# Substitutions in a nanobody against a Rhodobacterales TonB family protein

Target, a TonB family protein from Rhodobacterales (possibly a single domain): MARISSVGRPSVNARGTAVVRFTINARGGLSSAGIVRSSGSRQLDNAAVQVIHNAIPFLRPPAGARRTFSINIQGR

Starting nanobody, numbered sequentially along the chain: QVQLQESGGGLVQAGGSLRLSCAASERISSFPAMGWFRQAPGREREFLAQINRRGDITYYAESVKDRTTISRDNAKNTVYLEMNNLNADDTGIYFCAAQRRPRGPNLFAYDYWGQGTQVTVSS

Co-folded model of the target and the binder:
Amino acid sequence: MARISSVGRPSVNARGTAVVRFTINARGGLSSAGIVRSSGSRQLDNAAVQVIHNAIPFLRPPAGARRTFSINIQGR
Amino acid sequence: QVQLQESGGGLVQAGGSLRLSCAASERISSFPAMGWFRQAPGREREFLAQINRRGDITYYAESVKDRTTISRDNAKNTVYLEMNNLNADDTGIYFCAAQRRPRGPNLFAYDYWGQGTQVTVSS
């Protein structure tokens, strides 16, 4: 059993919030991902993008569902 | 048996804000993730936001991210959805949902669902 909060959480202990925009395809794979707002920490920003890469594939989105999302990842 | 109960719906004027609450029959800290969805008449249920157990990772549908906030208060055992600048397209039934089985960030598969609360945006 995979635990997302323990495995996918960045190991960087930095303050701030990184915002990553990402789009998934109809099969739950990653079409694109990128930083929309830097946390002010390169380490936290990089870790935030890695969270998305480590999470693929998502379960398939419902037909017709929007497939672009933002993730906010707060540091300590 | 887990029960989720939404509250805070009702009639809201366009340009206004909503704040919905979701209470659970057990500690919300027991769920790896909780989320909010909505369903407009004749439309498919759509994802709005998700928050993890610690509250430090939140996901938003891009279409609403700039005016939407999901939050949690473990002391009150409640998850909240705030949405600002409402318009007619925001009318619908809003559902709280919870995951029991984490399989990575799964934005679309939830184990428990509330009955929903109606939000109606008038002009």
């Amino acid at each position: 059993m995979a635990r997302i909060s323990s495995v996918g959480r960045p190991s960087v202990n930095a303050r701030g919030t990184a915002v990553v925009r990402f789009t998934i395809n109809a099969r739950g794979g990653l079409s694109s991902a990128g930083i929309v707002r830097s946390s002010g920490s390169r380490q936290l920003d990089n870790a935030a993008v890695q969270v998305i890469h480590n999470a693929i594939p998502f379960l398939r989105p419902p037909a017709g569902a929007r497939r672009t999302f933002s993730i906010n990842i707060q540091g300590r | 048996q887990v029960q989720l109960q939404e509250s805070g719906g009702g009639l809201v004027q366009a340009g206004g804000s909503l704040r919905l609450s979701c209470a659970a029959s057990e500690r919300i800290s027991s769920f790896p993730a909780m989320g909010w969805f909505r369903q407009a008449p004749g439309r498919e249920r759509e994802f709005l936001a998700q928050i993890n157990r610690r509250g430090d990772i939140t996901y938003y549908a891009e279409s609403v991210k700039d005016r939407t906030t999901i939050s949690r208060d473990n002391a009150k055992n409640t998850v909240y959805l705030e949405m600002n600048n409402l318009n007619a397209d925001d009318t619908g039934i809003y559902f709280c949902a919870a995951q029991r089985r984490p399989r990575g960030p799964n934005l679309f598969a939830y184990d428990y669902w509330g009955q929903g609360t109606q939000v109606t945006v008038s002009s």

All structures and effects on binding described here were predicted computationally, not measured.

## The CDR2 strand

In trial 1, T58Q was predicted to be very harmful relative to the starting design, which remained the template (the best design so far). Binder Thr58 had formed a backbone hydrogen bond with target Asn72, and the variant could not be placed reliably. Glutamine offers the same backbone groups, but it lacks the β-branching that inclines threonine toward an extended strand, which may have mattered.

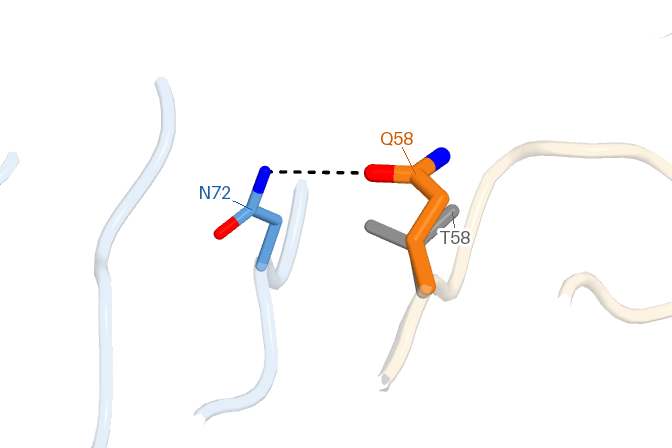
T58Q beside target Asn72, with the old side chain in gray, the new one in orange and target residues in blue. Each close-up shows one of several predicted models, with close polar atoms joined by dashes; the description keeps to bonds found in a majority of the models.

Trial 2, I57G/Y59F, was expected to hurt badly and was discarded. Binder Ile57 had rested against target Ile71, and binder Tyr59 against target Phe22 and Ile71. No dependable complex emerged for the variant. Glycine removes a hydrophobic side chain and loosens the backbone, while phenylalanine removes only a hydroxyl, but the two effects were not separated.

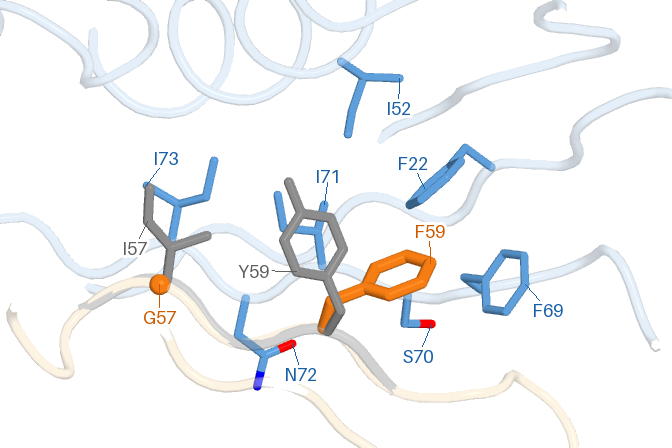
I57G/Y59F laid onto the template's pose, near target Phe22, Ile71 and their neighbors.

D56E, in trial 3, was predicted to do substantial harm and was not kept. Binder Asp56 had made a salt bridge with target Arg9 and a backbone hydrogen bond with target Gln74. Glutamate preserved the charge, yet its binding arrangement was uncertain, suggesting that a negative charge alone did not satisfy this site.

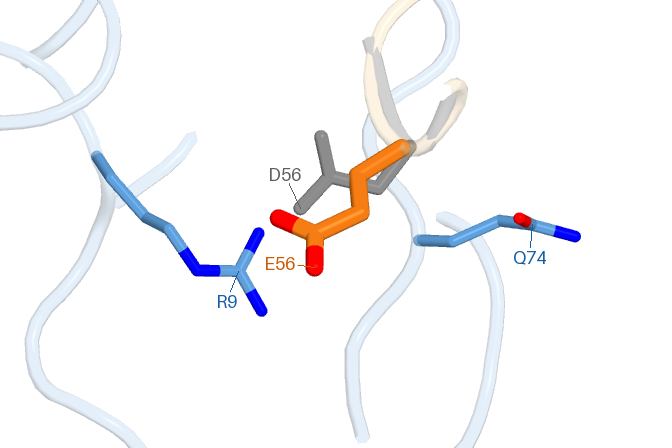
D56E laid onto the template's pose, with target Arg9 and Gln74.

## CDR3 and the edge of CDR2

Trial 4 introduced G104M in CDR3, which was expected to hurt severely and was dropped. Binder Gly104 had only grazed target Ile4, and methionine left the complex poorly defined. The loop may have needed the small size or backbone freedom of glycine.

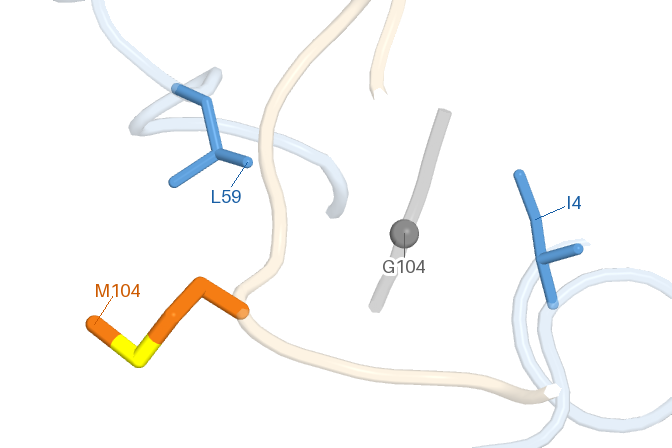
G104M laid onto the template's pose, with target Ile4 and Leu59.

In trial 5, D56L was predicted to be helpful, and the variant became the template. Binder Leu56 gave up the salt bridge to target Arg9, kept the backbone hydrogen bond with target Gln74 and added side-chain packing against that residue. An exposed salt bridge often contributes little because water competes for both charges, so nonpolar contact beside the paired strands may have been worth more.

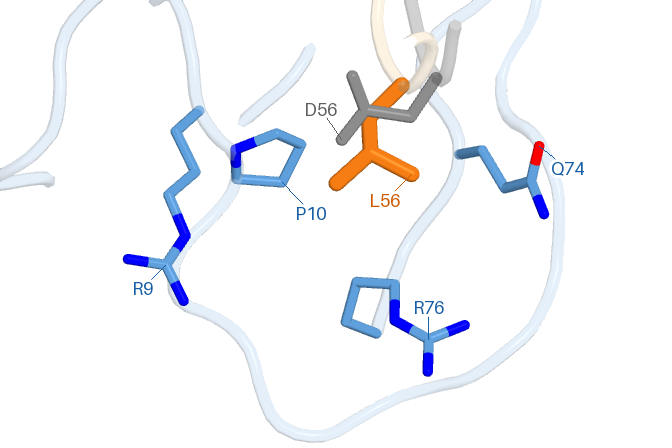
D56L with target Arg9, Pro10, Gln74 and Arg76.

R103D, in trial 6, was expected to help and joined D56L in the template. Binder Arg103 had lain against target Leu59, whereas aspartate made no persistent contact. Elsewhere in CDR3, binder Phe108 gained contacts with target Phe58 and Arg60. The benefit was plausibly indirect, through a better-seated loop or less positive charge facing an arginine-rich target.

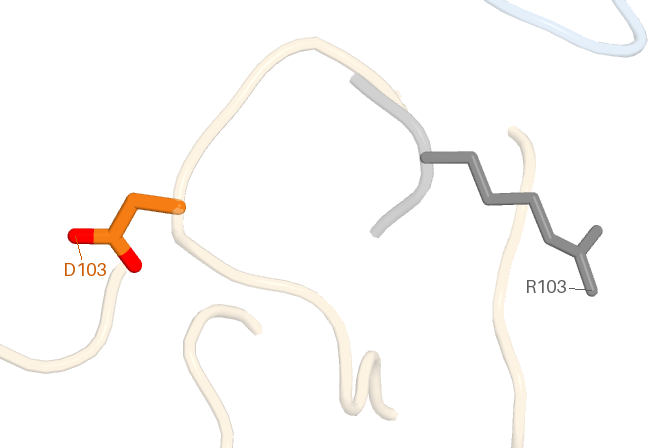
R103D with the old binder laid onto the new pose, where no target residue is close enough to be drawn.

Trial 7 tested L56K, which was predicted to be strongly harmful, so leucine stayed. Like leucine, binder Lys56 packed against target Gln74 and kept the backbone hydrogen bond. However, binder Ile57 lost contact with target Val51, and target Phe58 exchanged its contact with binder Phe108 for one with Pro105. Binder Arg54 also moved away from target Arg76. A positive charge near the target's arginines may have disturbed the fit.

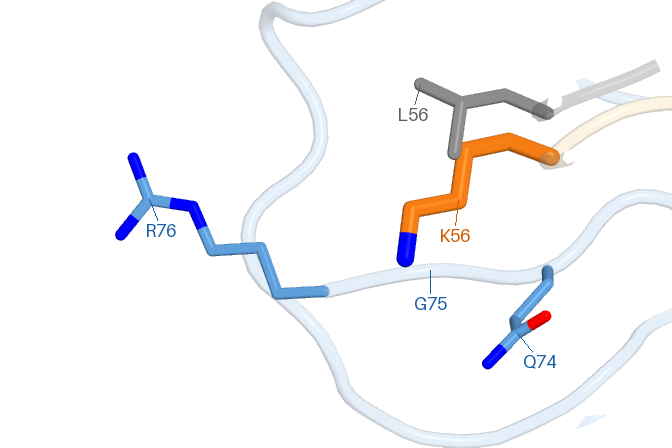
L56K with target Gln74, Gly75 and Arg76.

## The hydrophobic patch and the neighboring strand

The pair T58S/F108Y, in trial 8, was expected to hurt considerably and was rejected. Binder Ser58 preserved the backbone hydrogen bond to target Asn72. Binder Phe108 had nestled among target Ile24, Phe58, Arg60, Pro61, Pro62 and Phe69. Tyrosine lost the first three of these, while reaching target Ala65 and forming a hydrogen bond to the backbone of target Arg66. Its hydroxyl may have drawn the ring away from the hydrophobic patch, although serine could also have caused the decline.

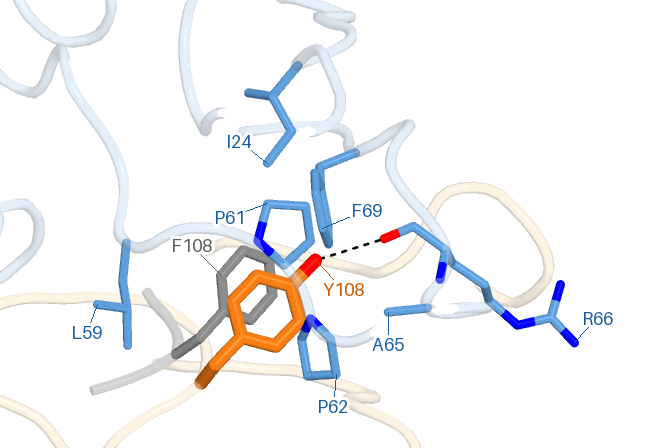
F108Y with target Ile24, Pro61, Pro62, Ala65, Arg66 and Phe69.

For R54L in trial 9, the prediction was of great harm, and the template was unchanged. Binder Arg54 in CDR2 had sat near target Arg76, an apparently repulsive pairing. Leucine removed that pairing but found no lasting partner, and the nanobody shifted on the target. The contacts did not explain why arginine was preferred.

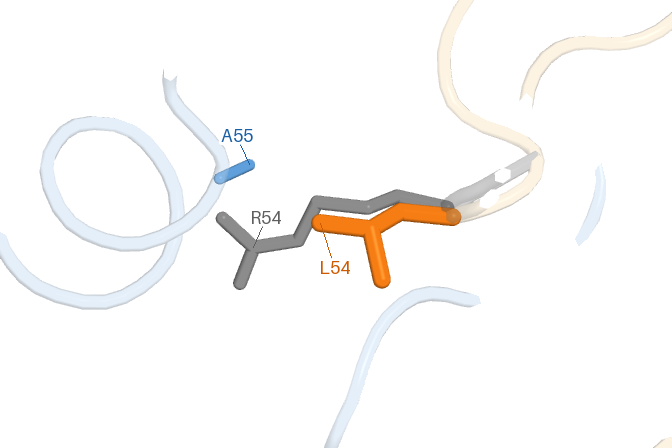
R54L with the old binder laid onto the new pose, near target Ala55.

In trial 10, F108M was predicted to be highly harmful and was set aside. With methionine replacing the binder ring that had bridged target Ile24, Phe69 and the loop from Phe58 to Pro62, the model gave no trustworthy placement. Methionine is hydrophobic but slender and flexible, and probably could not cover this surface as a rigid, flat ring did.

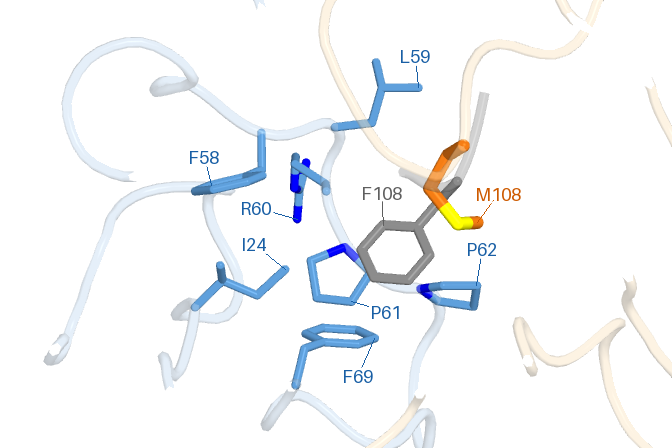
F108M among target Ile24, Phe58, Pro61, Pro62 and Phe69.

T58Y, the substitution in trial 11, was expected to hurt markedly and was not adopted. Binder Tyr58 kept the backbone hydrogen bond with target Asn72 and also leaned against that residue. As with L56K, though, binder Ile57 lost target Val51, binder Phe108 lost target Phe58, and binder Arg54 drew away from target Arg76. The added local contact seemed to come at the expense of the wider fit.

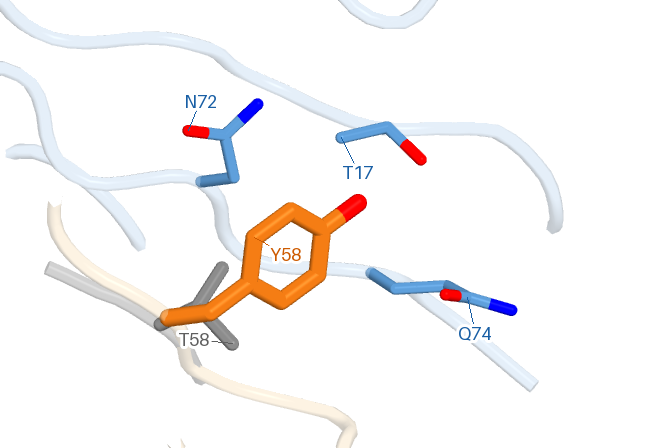
T58Y with target Thr17, Asn72 and Gln74.

Trial 12 combined G55K/R101Q, a pair predicted to be very harmful and not carried forward. Binder Gly55 in CDR2 had just brushed target Gln74, and binder Arg101 in CDR3 had no consistent target contact. The variant's position on the target was unresolved. Lysine could have strained the CDR2 turn or repelled target Arg76, and glutamine could have altered the shape of CDR3, so neither could be singled out.

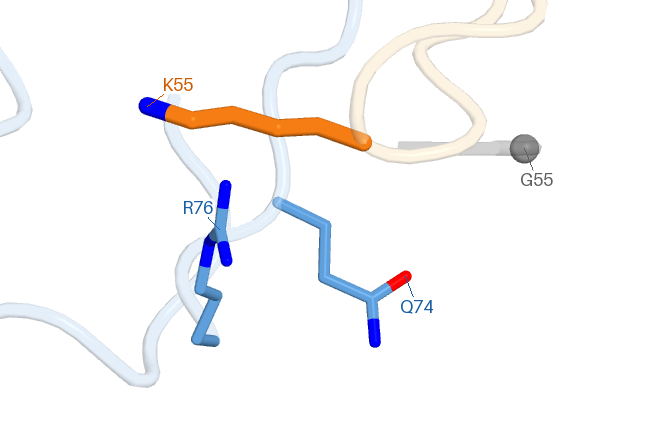
G55K laid onto the template's pose, with target Gln74 and Arg76.

With Y59D in trial 13, predicted binding was hurt severely, and tyrosine was retained. The ring of binder Tyr59 had covered target Phe22 and Ile71, and no credible complex was obtained with aspartate. A short, charged side chain would likely both forfeit that packing and pay to shed water against a nonpolar surface.

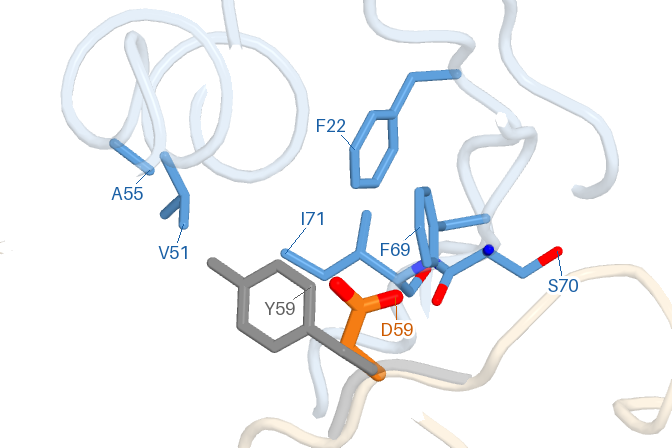
Y59D laid onto the template's pose, near target Phe22, Val51, Phe69 and Ile71.

Trial 14, L56D, was expected to hurt greatly, and leucine again stayed. Restoring the original aspartate removed the binder leucine that had packed against target Gln74, and the binding arrangement became uncertain. Aspartate had supported a complex in the starting design, so its effect may have depended on the surroundings, which now included R103D. In both settings, leucine was favored.

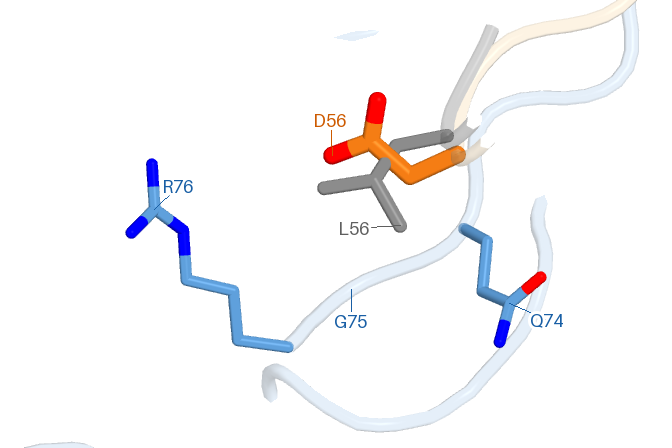
L56D laid onto the template's pose, with target Gln74, Gly75 and Arg76.

## CDR3 against the target loop

F108L, in trial 15, was predicted to cause major harm and was discarded. Leucine, like methionine, yielded no reliable model in place of the binder phenylalanine that had spanned target Ile24, Phe69 and the adjoining loop. Hydrophobicity alone thus appeared insufficient, and the site seemed to call for the breadth of an aromatic ring.

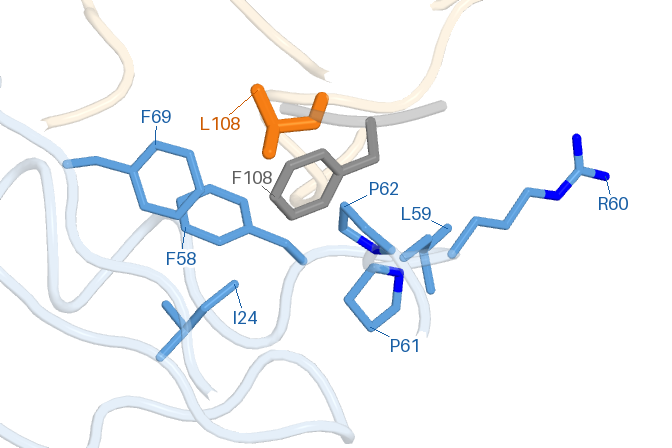
F108L laid onto the template's pose, among target Ile24, Phe58, Pro61, Pro62 and Phe69.

In trial 16, P105S/N106S was expected to help, and both substitutions entered the template. Binder Pro105 had touched target Ala55, whereas Ser105 had no stable partner. Binder Asn106 had contacted target Leu59, and Ser106 kept that contact, added one with target Phe58 and formed a hydrogen bond to the Leu59 backbone. The short hydroxyl side chain may have allowed a closer approach, and removing proline may have let the loop adjust, but the benefit could not be assigned to either alone.

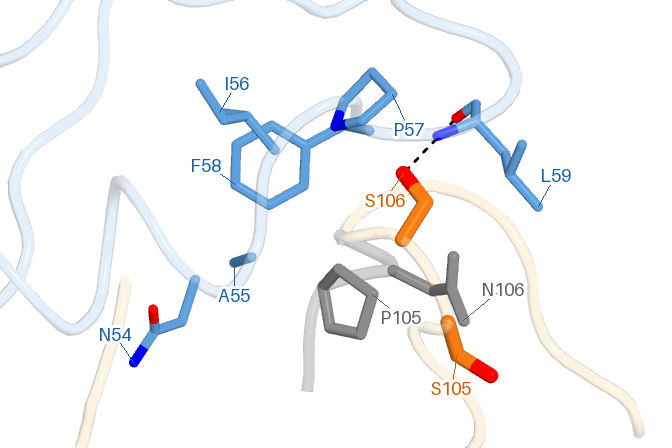
P105S/N106S beside the target segment from Asn54 to Leu59.

## The resulting interface

The best design overall carried D56L/R103D/P105S/N106S. It was predicted to bind far better than the starting nanobody, and its interface was modelled with confidence.

Its sequence was: QVQLQESGGGLVQAGGSLRLSCAASERISSFPAMGWFRQAPGREREFLAQINRRGLITYYAESVKDRTTISRDNAKNTVYLEMNNLNADDTGIYFCAAQRRPDGSSLFAYDYWGQGTQVTVSS

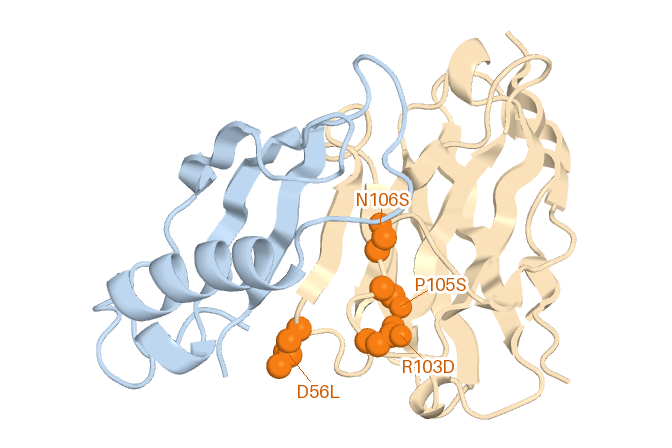
The final complex, with the target in pale blue, the binder in pale orange and the side chains that differ from the start as orange spheres.

The predictions favored a binder that paired with an exposed strand of the target. Binder Leu56, Thr58, Tyr60 and Glu62 made backbone hydrogen bonds with target Gln74, Asn72, Ser70 and Thr68, respectively. Along this strand, the preferred side chains were an uncharged leucine at 56 against target Gln74 and Arg76, a hydrophobic isoleucine at 57 against target Ile71 and Ile73, a compact threonine at 58, and an aromatic tyrosine at 59 over target Phe22 and Ile71. Framework Glu62 and Glu46 formed salt bridges with target Arg21 and Arg66, although neither was varied.

The second anchor was the hydrophobic surface around target Phe58 and Phe69, contacted by binder Phe47, Leu107 and Phe108. Here the models favored phenylalanine at binder position 108, glycine at 104, aspartate over arginine at 103, and serines together at 105 and 106, the latter bonding to the target backbone.

The predictions argued against a charge at binder position 56, a longer or bulkier side chain at 58, an acid at 59 and an aliphatic replacement at 108. They also cautioned against replacing binder Gly104 or Arg54 merely because one made little contact and the other faced a like charge.